User: Which surface does this minibinder cover on its target, a bacterial ABC transporter substrate-binding protein?

Target: MTAAARVLRVGSALPDPPFEFRDGGAPAGFDVEFTRAVAQVLGVEWALVPYRGTDFNGIFDALADGEFDCIASGTTVTPQRRTRADFCAPYLVSGQSLAVDTSRHPGVRGVDDLGGLTVGVQHGNTSQPIVERLVAEGRAGAIRVYAYDRIGQALDDLSSGGCDAVMKLAPVLTWLARDRSHVEVVERGISREEIAVAVRTGDHALRERIESAQRTLAADGTLDRLRSKWLGIGEPKGGSL

Starting binder: GKPPDSQNIDRRALDIFREVANEYMSDEEFEANFARLMNDLVLDLLAMEGEEAVSDLGDLTEEQLRKLFRKFFDKHYG

Backbone model:
Amino acid sequence: MTAAARVLRVGSALPDPPFEFRDGGAPAGFDVEFTRAVAQVLGVEWALVPYRGTDFNGIFDALADGEFDCIASGTTVTPQRRTRADFCAPYLVSGQSLAVDTSRHPGVRGVDDLGGLTVGVQHGNTSQPIVERLVAEGRAGAIRVYAYDRIGQALDDLSSGGCDAVMKLAPVLTWLARDRSHVEVVERGISREEIAVAVRTGDHALRERIESAQRTLAADGTLDRLRSKWLGIGEPKGGSL
Amino acid sequence: GKPPDSQNIDRRALDIFREVANEYMSDEEFEANFARLMNDLVLDLLAMEGEEAVSDLGDLTEEQLRKLFRKFFDKHYG
Repeated sequence: MTAAARVLRVGSALPDPPFEFRDGGAPAGFDVEFTRAVAQVLGVEWALVPYRGTDFNGIFDALADGEFDCIASGTTVTPQRRTRADFCAPYLVSGQSLAVDTSRHPGVRGVDDLGGLTVGVQHGNTSQPIVERLVAEGRAGAIRVYAYDRIGQALDDLSSGGCDAVMKLAPVLTWLARDRSHVEVVERGISREEIAVAVRTGDHALRERIESAQRTLAADGTLDRLRSKWLGIGEPKGGSL
Repeated sequence: GKPPDSQNIDRRALDIFREVANEYMSDEEFEANFARLMNDLVLDLLAMEGEEAVSDLGDLTEEQLRKLFRKFFDKHYG
């Protein structure tokens, strides 16, 4: 029996609010509460193991090396990532979005308005290849790639001039913009991204156990409560995400 | 040392990156591997320390960019 026999060790890359972050030093967020609930259904203990690399995709190497049993980190399923891990059924559908400081850029409404501008992304995120293509096509002026744990700096740079826009999943930008005057999410739905727990390639037993627990949490209303608690904060008035 | 917080890559630097890549691979190979090449480049740039460290490729001359990118391609594809 592995080190995870009585403990579900969950790898997460912090900070990534509202998915995972620290609140007064304690782990908080959607992925934290969701995986605690999974562990409870499975009858095992729960532990968070922070991933501390600057490239998000290094989390899959840490998974393969046995640093944790699964990844729950706002993780988009991609064909490339499927070569490095097996994924459970998605628990959320989201998409890339775009934030700007509207006092600096009142005319930027989306990706069609990024000519000559610097767009910030986090290293290893699915926003990175999107913006790289925009720059290569002349639709944006530059990409600024931030270390994964520097999303707060990326948002500060929107106002100070270190970048002109940031592309990131909508729940994260909505959360981070709340307390930043003039920073607004100006476009959503730039991509469609399925968010899922990843397990080590070939760990079919753990994947099936997590998926069974996930179905239980969906059926008893827990997933809907967690989505409302953590992700409903970013809903725009008038009913559109 | 600790990696820098960010790396800036402008359109001019990307154009030169493609030009240098063509000394090692076809345009078709470059396009097929573009995301992987960019990720490897960012990793290498973030790992640079001391006086060699570069956080904004826009600060480099064309000669400096070509030298940097040839070193990159020699390391990964030479």

Expert: It covers an exposed strand, a neighboring helix and nearby loops. The binder's short strand pairs with target I143 to A147, while its first two helices lie against target E132 to A136 and reach the loops carrying D55 and H123. All structures and binding outcomes here are computed predictions, not experimental measurements.

User: Take each step against the parent sequence, meaning the best design so far. If R36->E goes into the binder's second helix, what happens to binding?

Expert: R36 has no steady contact with the target. Predicted binding increases with the substitution, so E36 joins the parent sequence. The glutamate has no steady partner either, though binder R11 shifts its hydrogen bonding from target G141 to A136, and binder N39 adds a backbone hydrogen bond to target H123. Negative charge may suit this arginine-rich face, but no direct contact explains the gain.

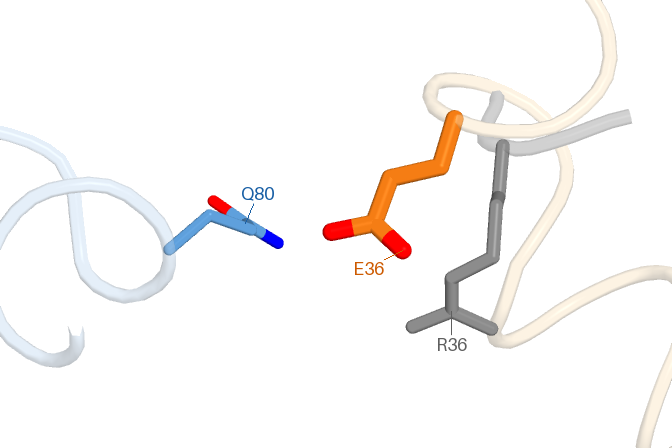
R36->E near target Q80, with the old side chain gray, the new one orange and target residues blue. Throughout, dashed lines are the polar contacts of just the one model drawn; the description keeps to bonds found in a majority of the models.

User: Does S6->E, in the binder's strand, improve binding?

Expert: S6 hydrogen-bonds to target R144 and rests against both it and Y146. The prediction is a large regression, so serine stays. Glutamate still touches both residues, but loses the hydrogen bond and sits near target D157. That loss and the repulsion between acids probably account for the drop.

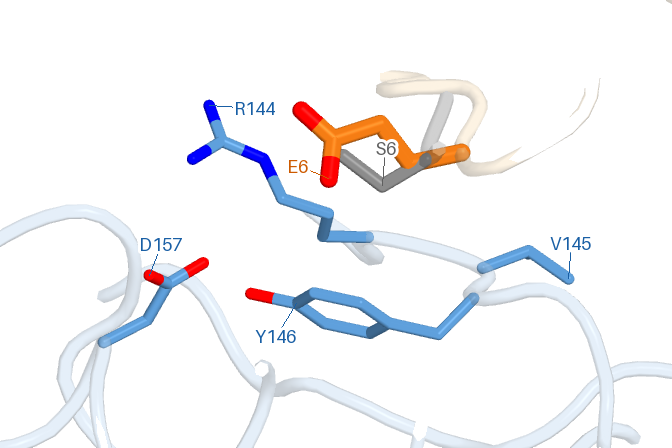
S6->E with target R144, Y146 and D157.

User: How does N39->L, in the second helix, stack up against the parent sequence?

Expert: N39 hydrogen-bonds to target H123 through both side chain and backbone. The variant is predicted to fall far behind. Leucine only leans on H123, and binder L43 and L46 lose their contacts with target H123 and A147, respectively. The position seems to need a polar group, which leucine lacks.

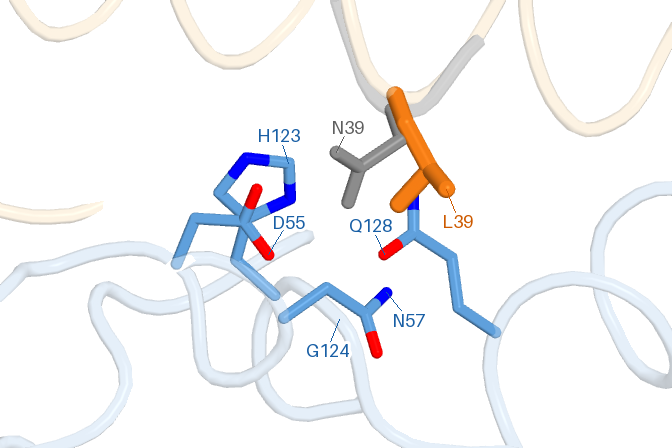
N39->L with target D55, N57 and H123.

User: Next door, binder M38 lies against target E132. Verdict on M38->R?

Expert: Strongly detrimental, as modelled. Although arginine might seem a natural partner for E132, the variant has no reliably predicted placement, so there are no new contacts to explain the result.

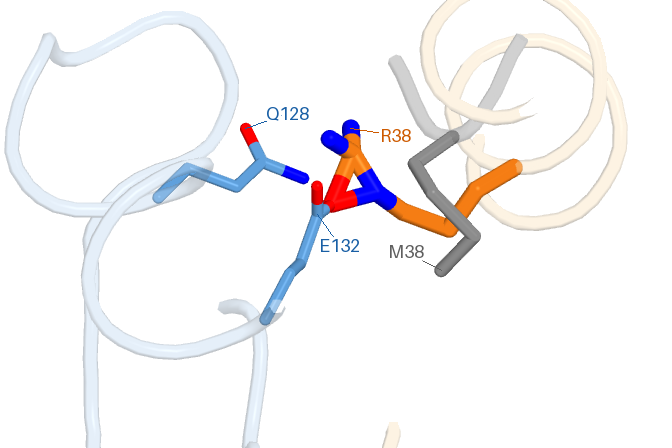
M38->R with target Q128 and E132.

User: Would you expect M38->H, at that same contact with E132, to loosen the binder's hold?

Expert: Yes, the predicted hold loosens greatly, and methionine stays. Again the binder's placement is uncertain. Perhaps neither a rigid ring nor a long charged side chain fits where flexible methionine meets the target helix.

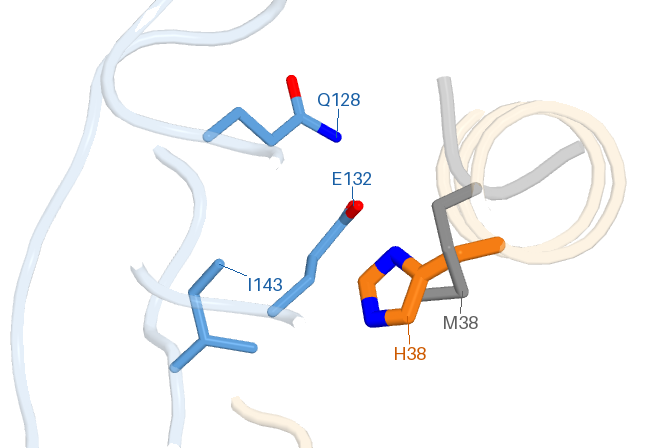
M38->H with target Q128, E132 and I143.

User: What happens to binding with R11->W/E31->W?

Expert: R11, in the first helix, hydrogen-bonds to the backbone of target A136 and touches G138. E31, in the second, forms a salt bridge with target R133. Predicted binding decreases sharply, and no dependable arrangement emerges. Trading polar contacts for bulky rings is a plausible cause, but neither substitution can be blamed alone.

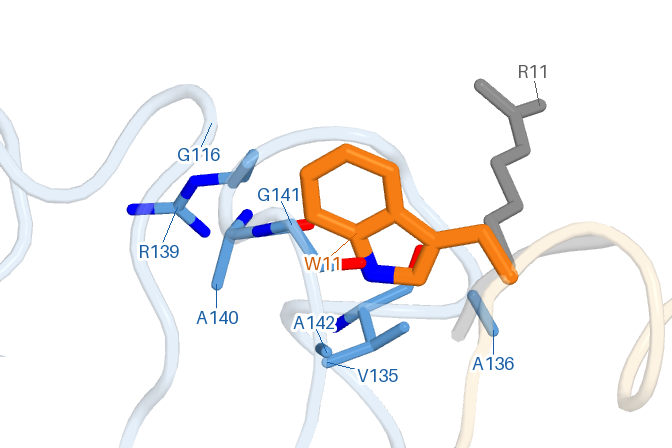
R11->W near target A136 and G141, with the variant laid onto the parent's pose.

User: Binder N8, in the strand, rests against target R144. Is N8->V an improvement?

Expert: Yes, a large predicted improvement, and V8 is carried forward. Valine rests against the same arginine, so the contacts alone do not explain it. Its beta-branched side chain favors an extended backbone, which may steady the strand for pairing, and could suit the hydrocarbon stem of R144.

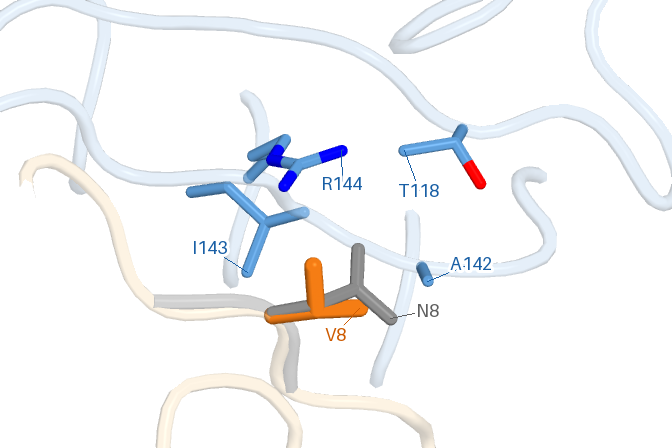
N8->V with target A142, I143 and R144.

User: How does E36->N compare with this new parent sequence?

Expert: Binder E36 only grazes target Q80. The variant comes out far behind in the prediction, so glutamate remains. Asparagine makes no lasting contact, leaving little local explanation. Since glutamate outperforms both arginine and asparagine here, a longer-range effect of its negative charge is a reasonable inference.

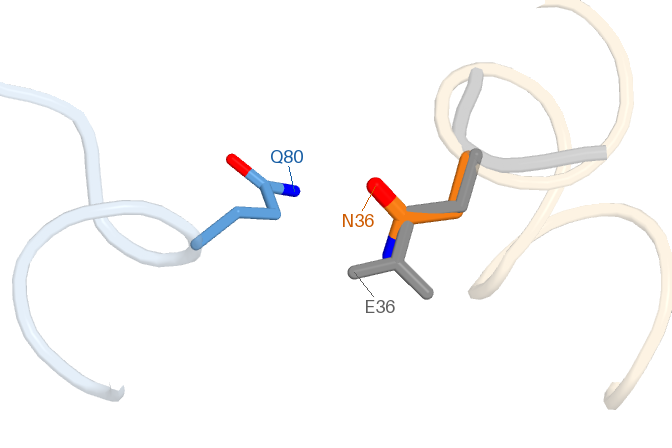
E36->N near target Q80.

User: L43, in the binder's second helix, sits against target D55 and H123. Verdict on L43->Y?

Expert: Neutral, as computed, and the parent sequence is unchanged. Tyrosine covers the same residues, while binder L46 gains contact with H123. There appears to be room for a ring, with no clear reward for it.

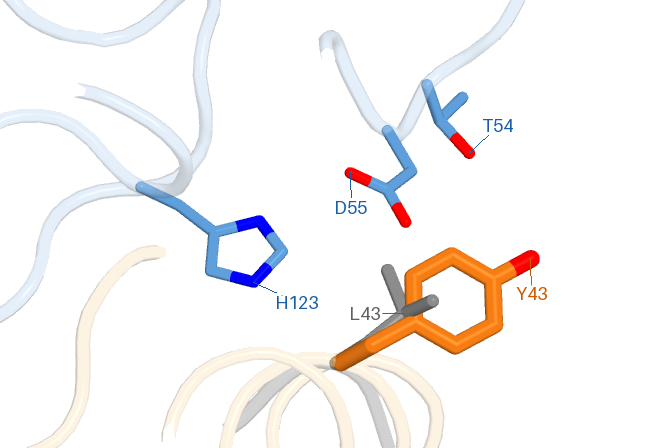
L43->Y with target T54, D55 and H123.

User: Would putting a polar side chain against D55 and H123, with L43->Q, loosen the hold?

Expert: No, the predicted hold is about the same, and leucine stays. Glutamine hydrogen-bonds to target T54 and H123, while binder N39 switches its hydrogen bonding from H123 to D55. These polar loops seem to offer alternative arrangements of similar value.

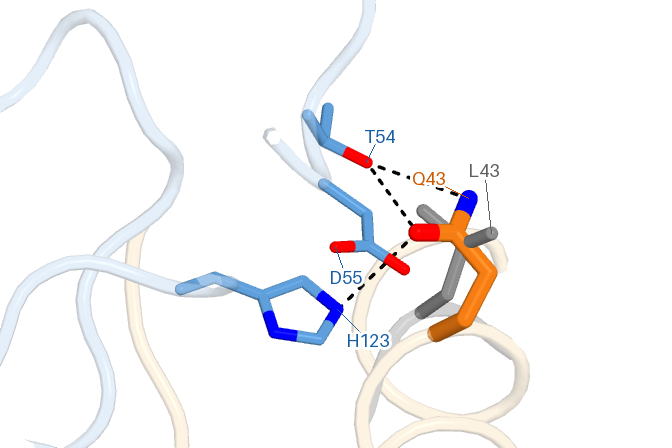
L43->Q with target T54, D55 and H123.

User: If M38->S/N39->Q is introduced, what happens to binding?

Expert: In the parent, M38 touches target E132 and N39 hydrogen-bonds to target H123. Predicted binding stays put, so neither substitution is kept. Serine hydrogen-bonds to target Q128 and E132. Glutamine keeps the backbone bond to H123, touches target G124, and bonds to N57 and the backbone of N125. A small polar residue may fit at 38 where arginine and histidine do not, although one substitution could be compensating for the other.

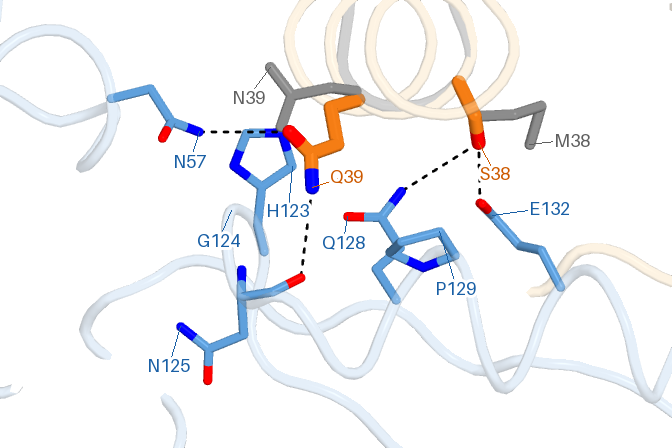
M38->S/N39->Q with target N57, H123, N125, Q128 and E132.

User: Does V8->E/A35->V represent an improvement?

Expert: V8 lies against target R144, and A35, in the second helix, against target P129. The pair is a large predicted regression. The binder adopts a different pose, with E8 on target S191 and V35 on target L241. A less stable strand or crowding at P129 could be responsible, but this step cannot separate them.

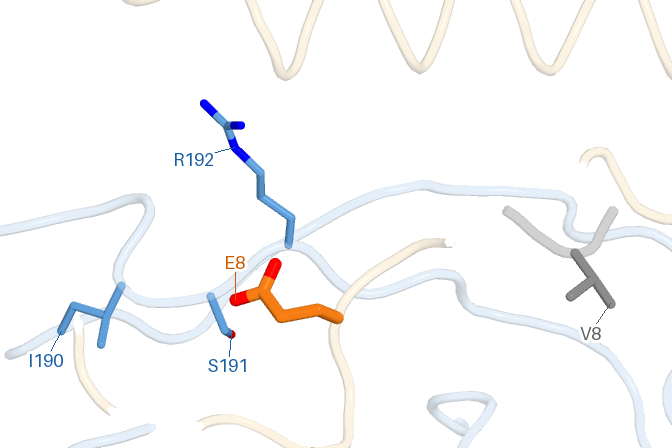
V8->E near target I190, S191 and R192, with the parent laid onto the variant's pose.

User: How does Q7->R/R11->K stack up?

Expert: Binder Q7 pairs backbone to backbone with target V145, while R11 bonds to the backbone of target A136 and touches A136 and G138. The variant is predicted to be roughly level and is not adopted. R7 preserves the pairing. K11 retains the A136 bond and G138 contact, adding a backbone bond to target G141. Probably both replacements do much the same job as the originals.

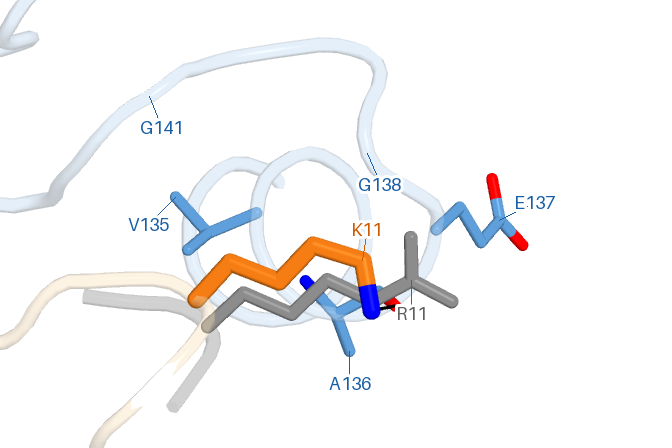
R11->K with target A136, G138 and G141.

User: Verdict on L14->R, in the first helix?

Expert: L14 nestles against target V135 and A136. Replacing it is predicted to be strongly detrimental. Arginine keeps only the A136 contact, and binder R11 loses its hydrogen bond there. Binder L43 and L46 also lose contacts. This small nonpolar patch probably accommodates a charged group poorly.

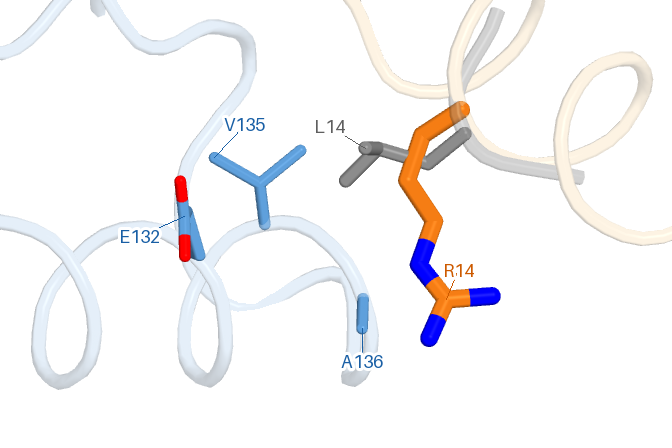
L14->R with target E132, V135 and A136.

User: The backbone of binder I9, in the strand, pairs with target I143. Would you expect I9->T to loosen the hold?

Expert: Yes, the modelled hold loosens greatly. The binder sits differently, with T9 against target V93, R192 and E194, and its backbone bonded to E194. Threonine is also beta-branched, so isoleucine's nonpolar bulk may be what keeps the strand in position.

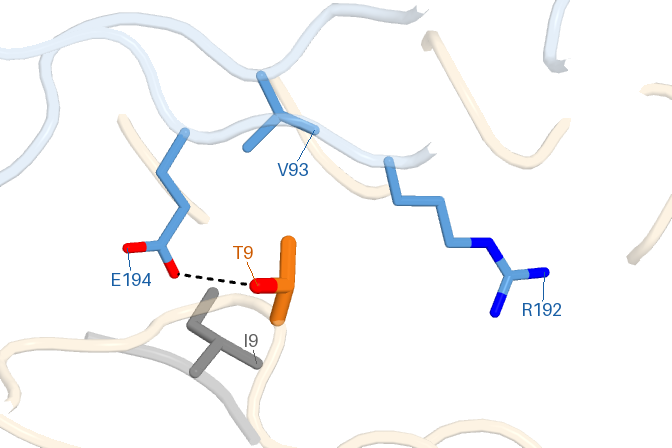
I9->T near target V93, R192 and E194, with the parent laid onto the variant's pose.

User: What does Q7->I/L43->S do to binding?

Expert: Q7 pairs with the backbone of target V145, and L43 touches target D55 and H123. Predicted binding increases, and both substitutions enter the parent sequence. I7 keeps the pairing, while S43 hydrogen-bonds to D55 and H123. Binder N39 gives up its bonds to H123, and binder E31 and F34 pick up contacts with target R133. Isoleucine may favor the strand and serine may suit the polar loops, but the credit belongs to the pair.

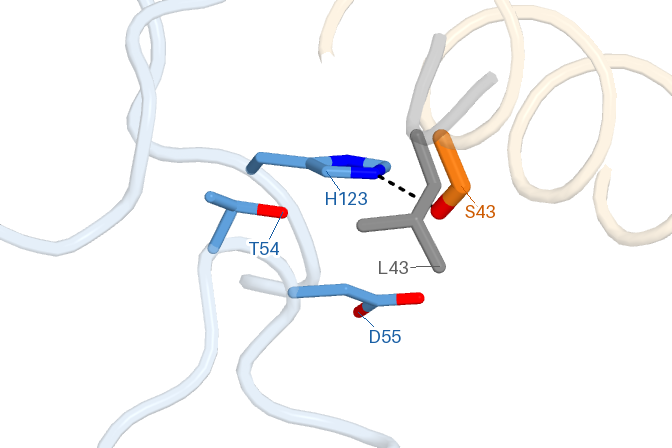
L43->S with target T54, D55 and H123.

User: Is F34->H, in the second helix, an improvement?

Expert: F34 lies across target E132 and R133. Predicted binding is neither better nor worse, so phenylalanine stays. Histidine just brushes E132, and the salt bridge from binder E31 to R133 disappears, while binder N39 moves from target D55 back to H123. Those changes may offset each other.

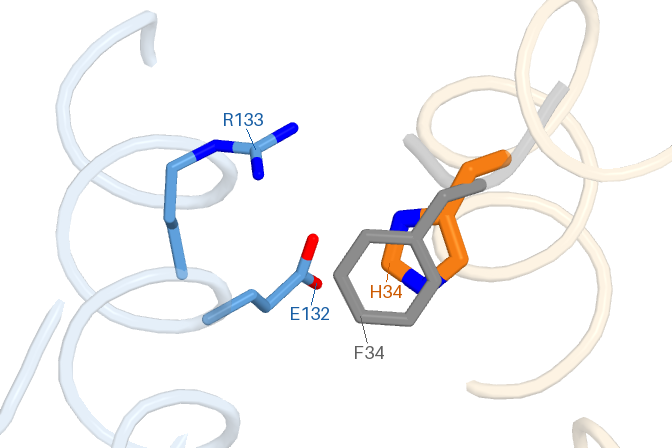
F34->H with target E132 and R133.

User: Which design ranks best overall?

Expert: The one carrying Q7->I/N8->V/R36->E/L43->S. It is predicted to bind far better than the start, with a confidently modelled interface.

Final binder: GKPPDSIVIDRRALDIFREVANEYMSDEEFEANFAELMNDLVSDLLAMEGEEAVSDLGDLTEEQLRKLFRKFFDKHYG

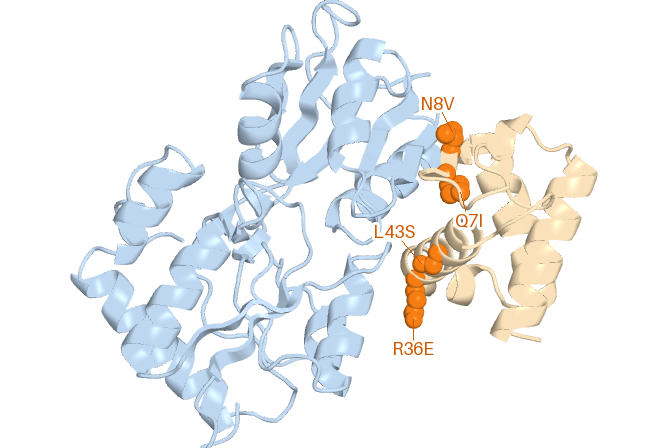
The whole final complex, with the target pale blue, the binder pale orange and side chains that differ from the start as orange spheres.

User: What does this target want from a binder?

Expert: The predictions favor a strand paired along target I143 to A147, with nonpolar, beta-branched residues at binder positions 7 to 9. The evidence is clearest for V8 and I9. Beside them, S6 hydrogen-bonds to target R144, and binder D5, which is untested, forms a salt bridge with target R150.

Against the target helix, they favor nonpolar L14 on V135 and A136, and methionine at binder position 38, where serine is tolerated alongside Q39. Toward target D55 and H123, binder position 39 does best with a hydrogen-bonding amide. Position 43 is permissive, with serine in the best design. Glutamate is preferred at 36 despite making hardly any contact.

They disfavor an acid at binder position 6, threonine at 9, arginine at 14, arginine or histidine at 38, and leucine at 39. R11->W/E31->W and V8->E/A35->V are also combinations to avoid, though the effect of each individual substitution is unknown.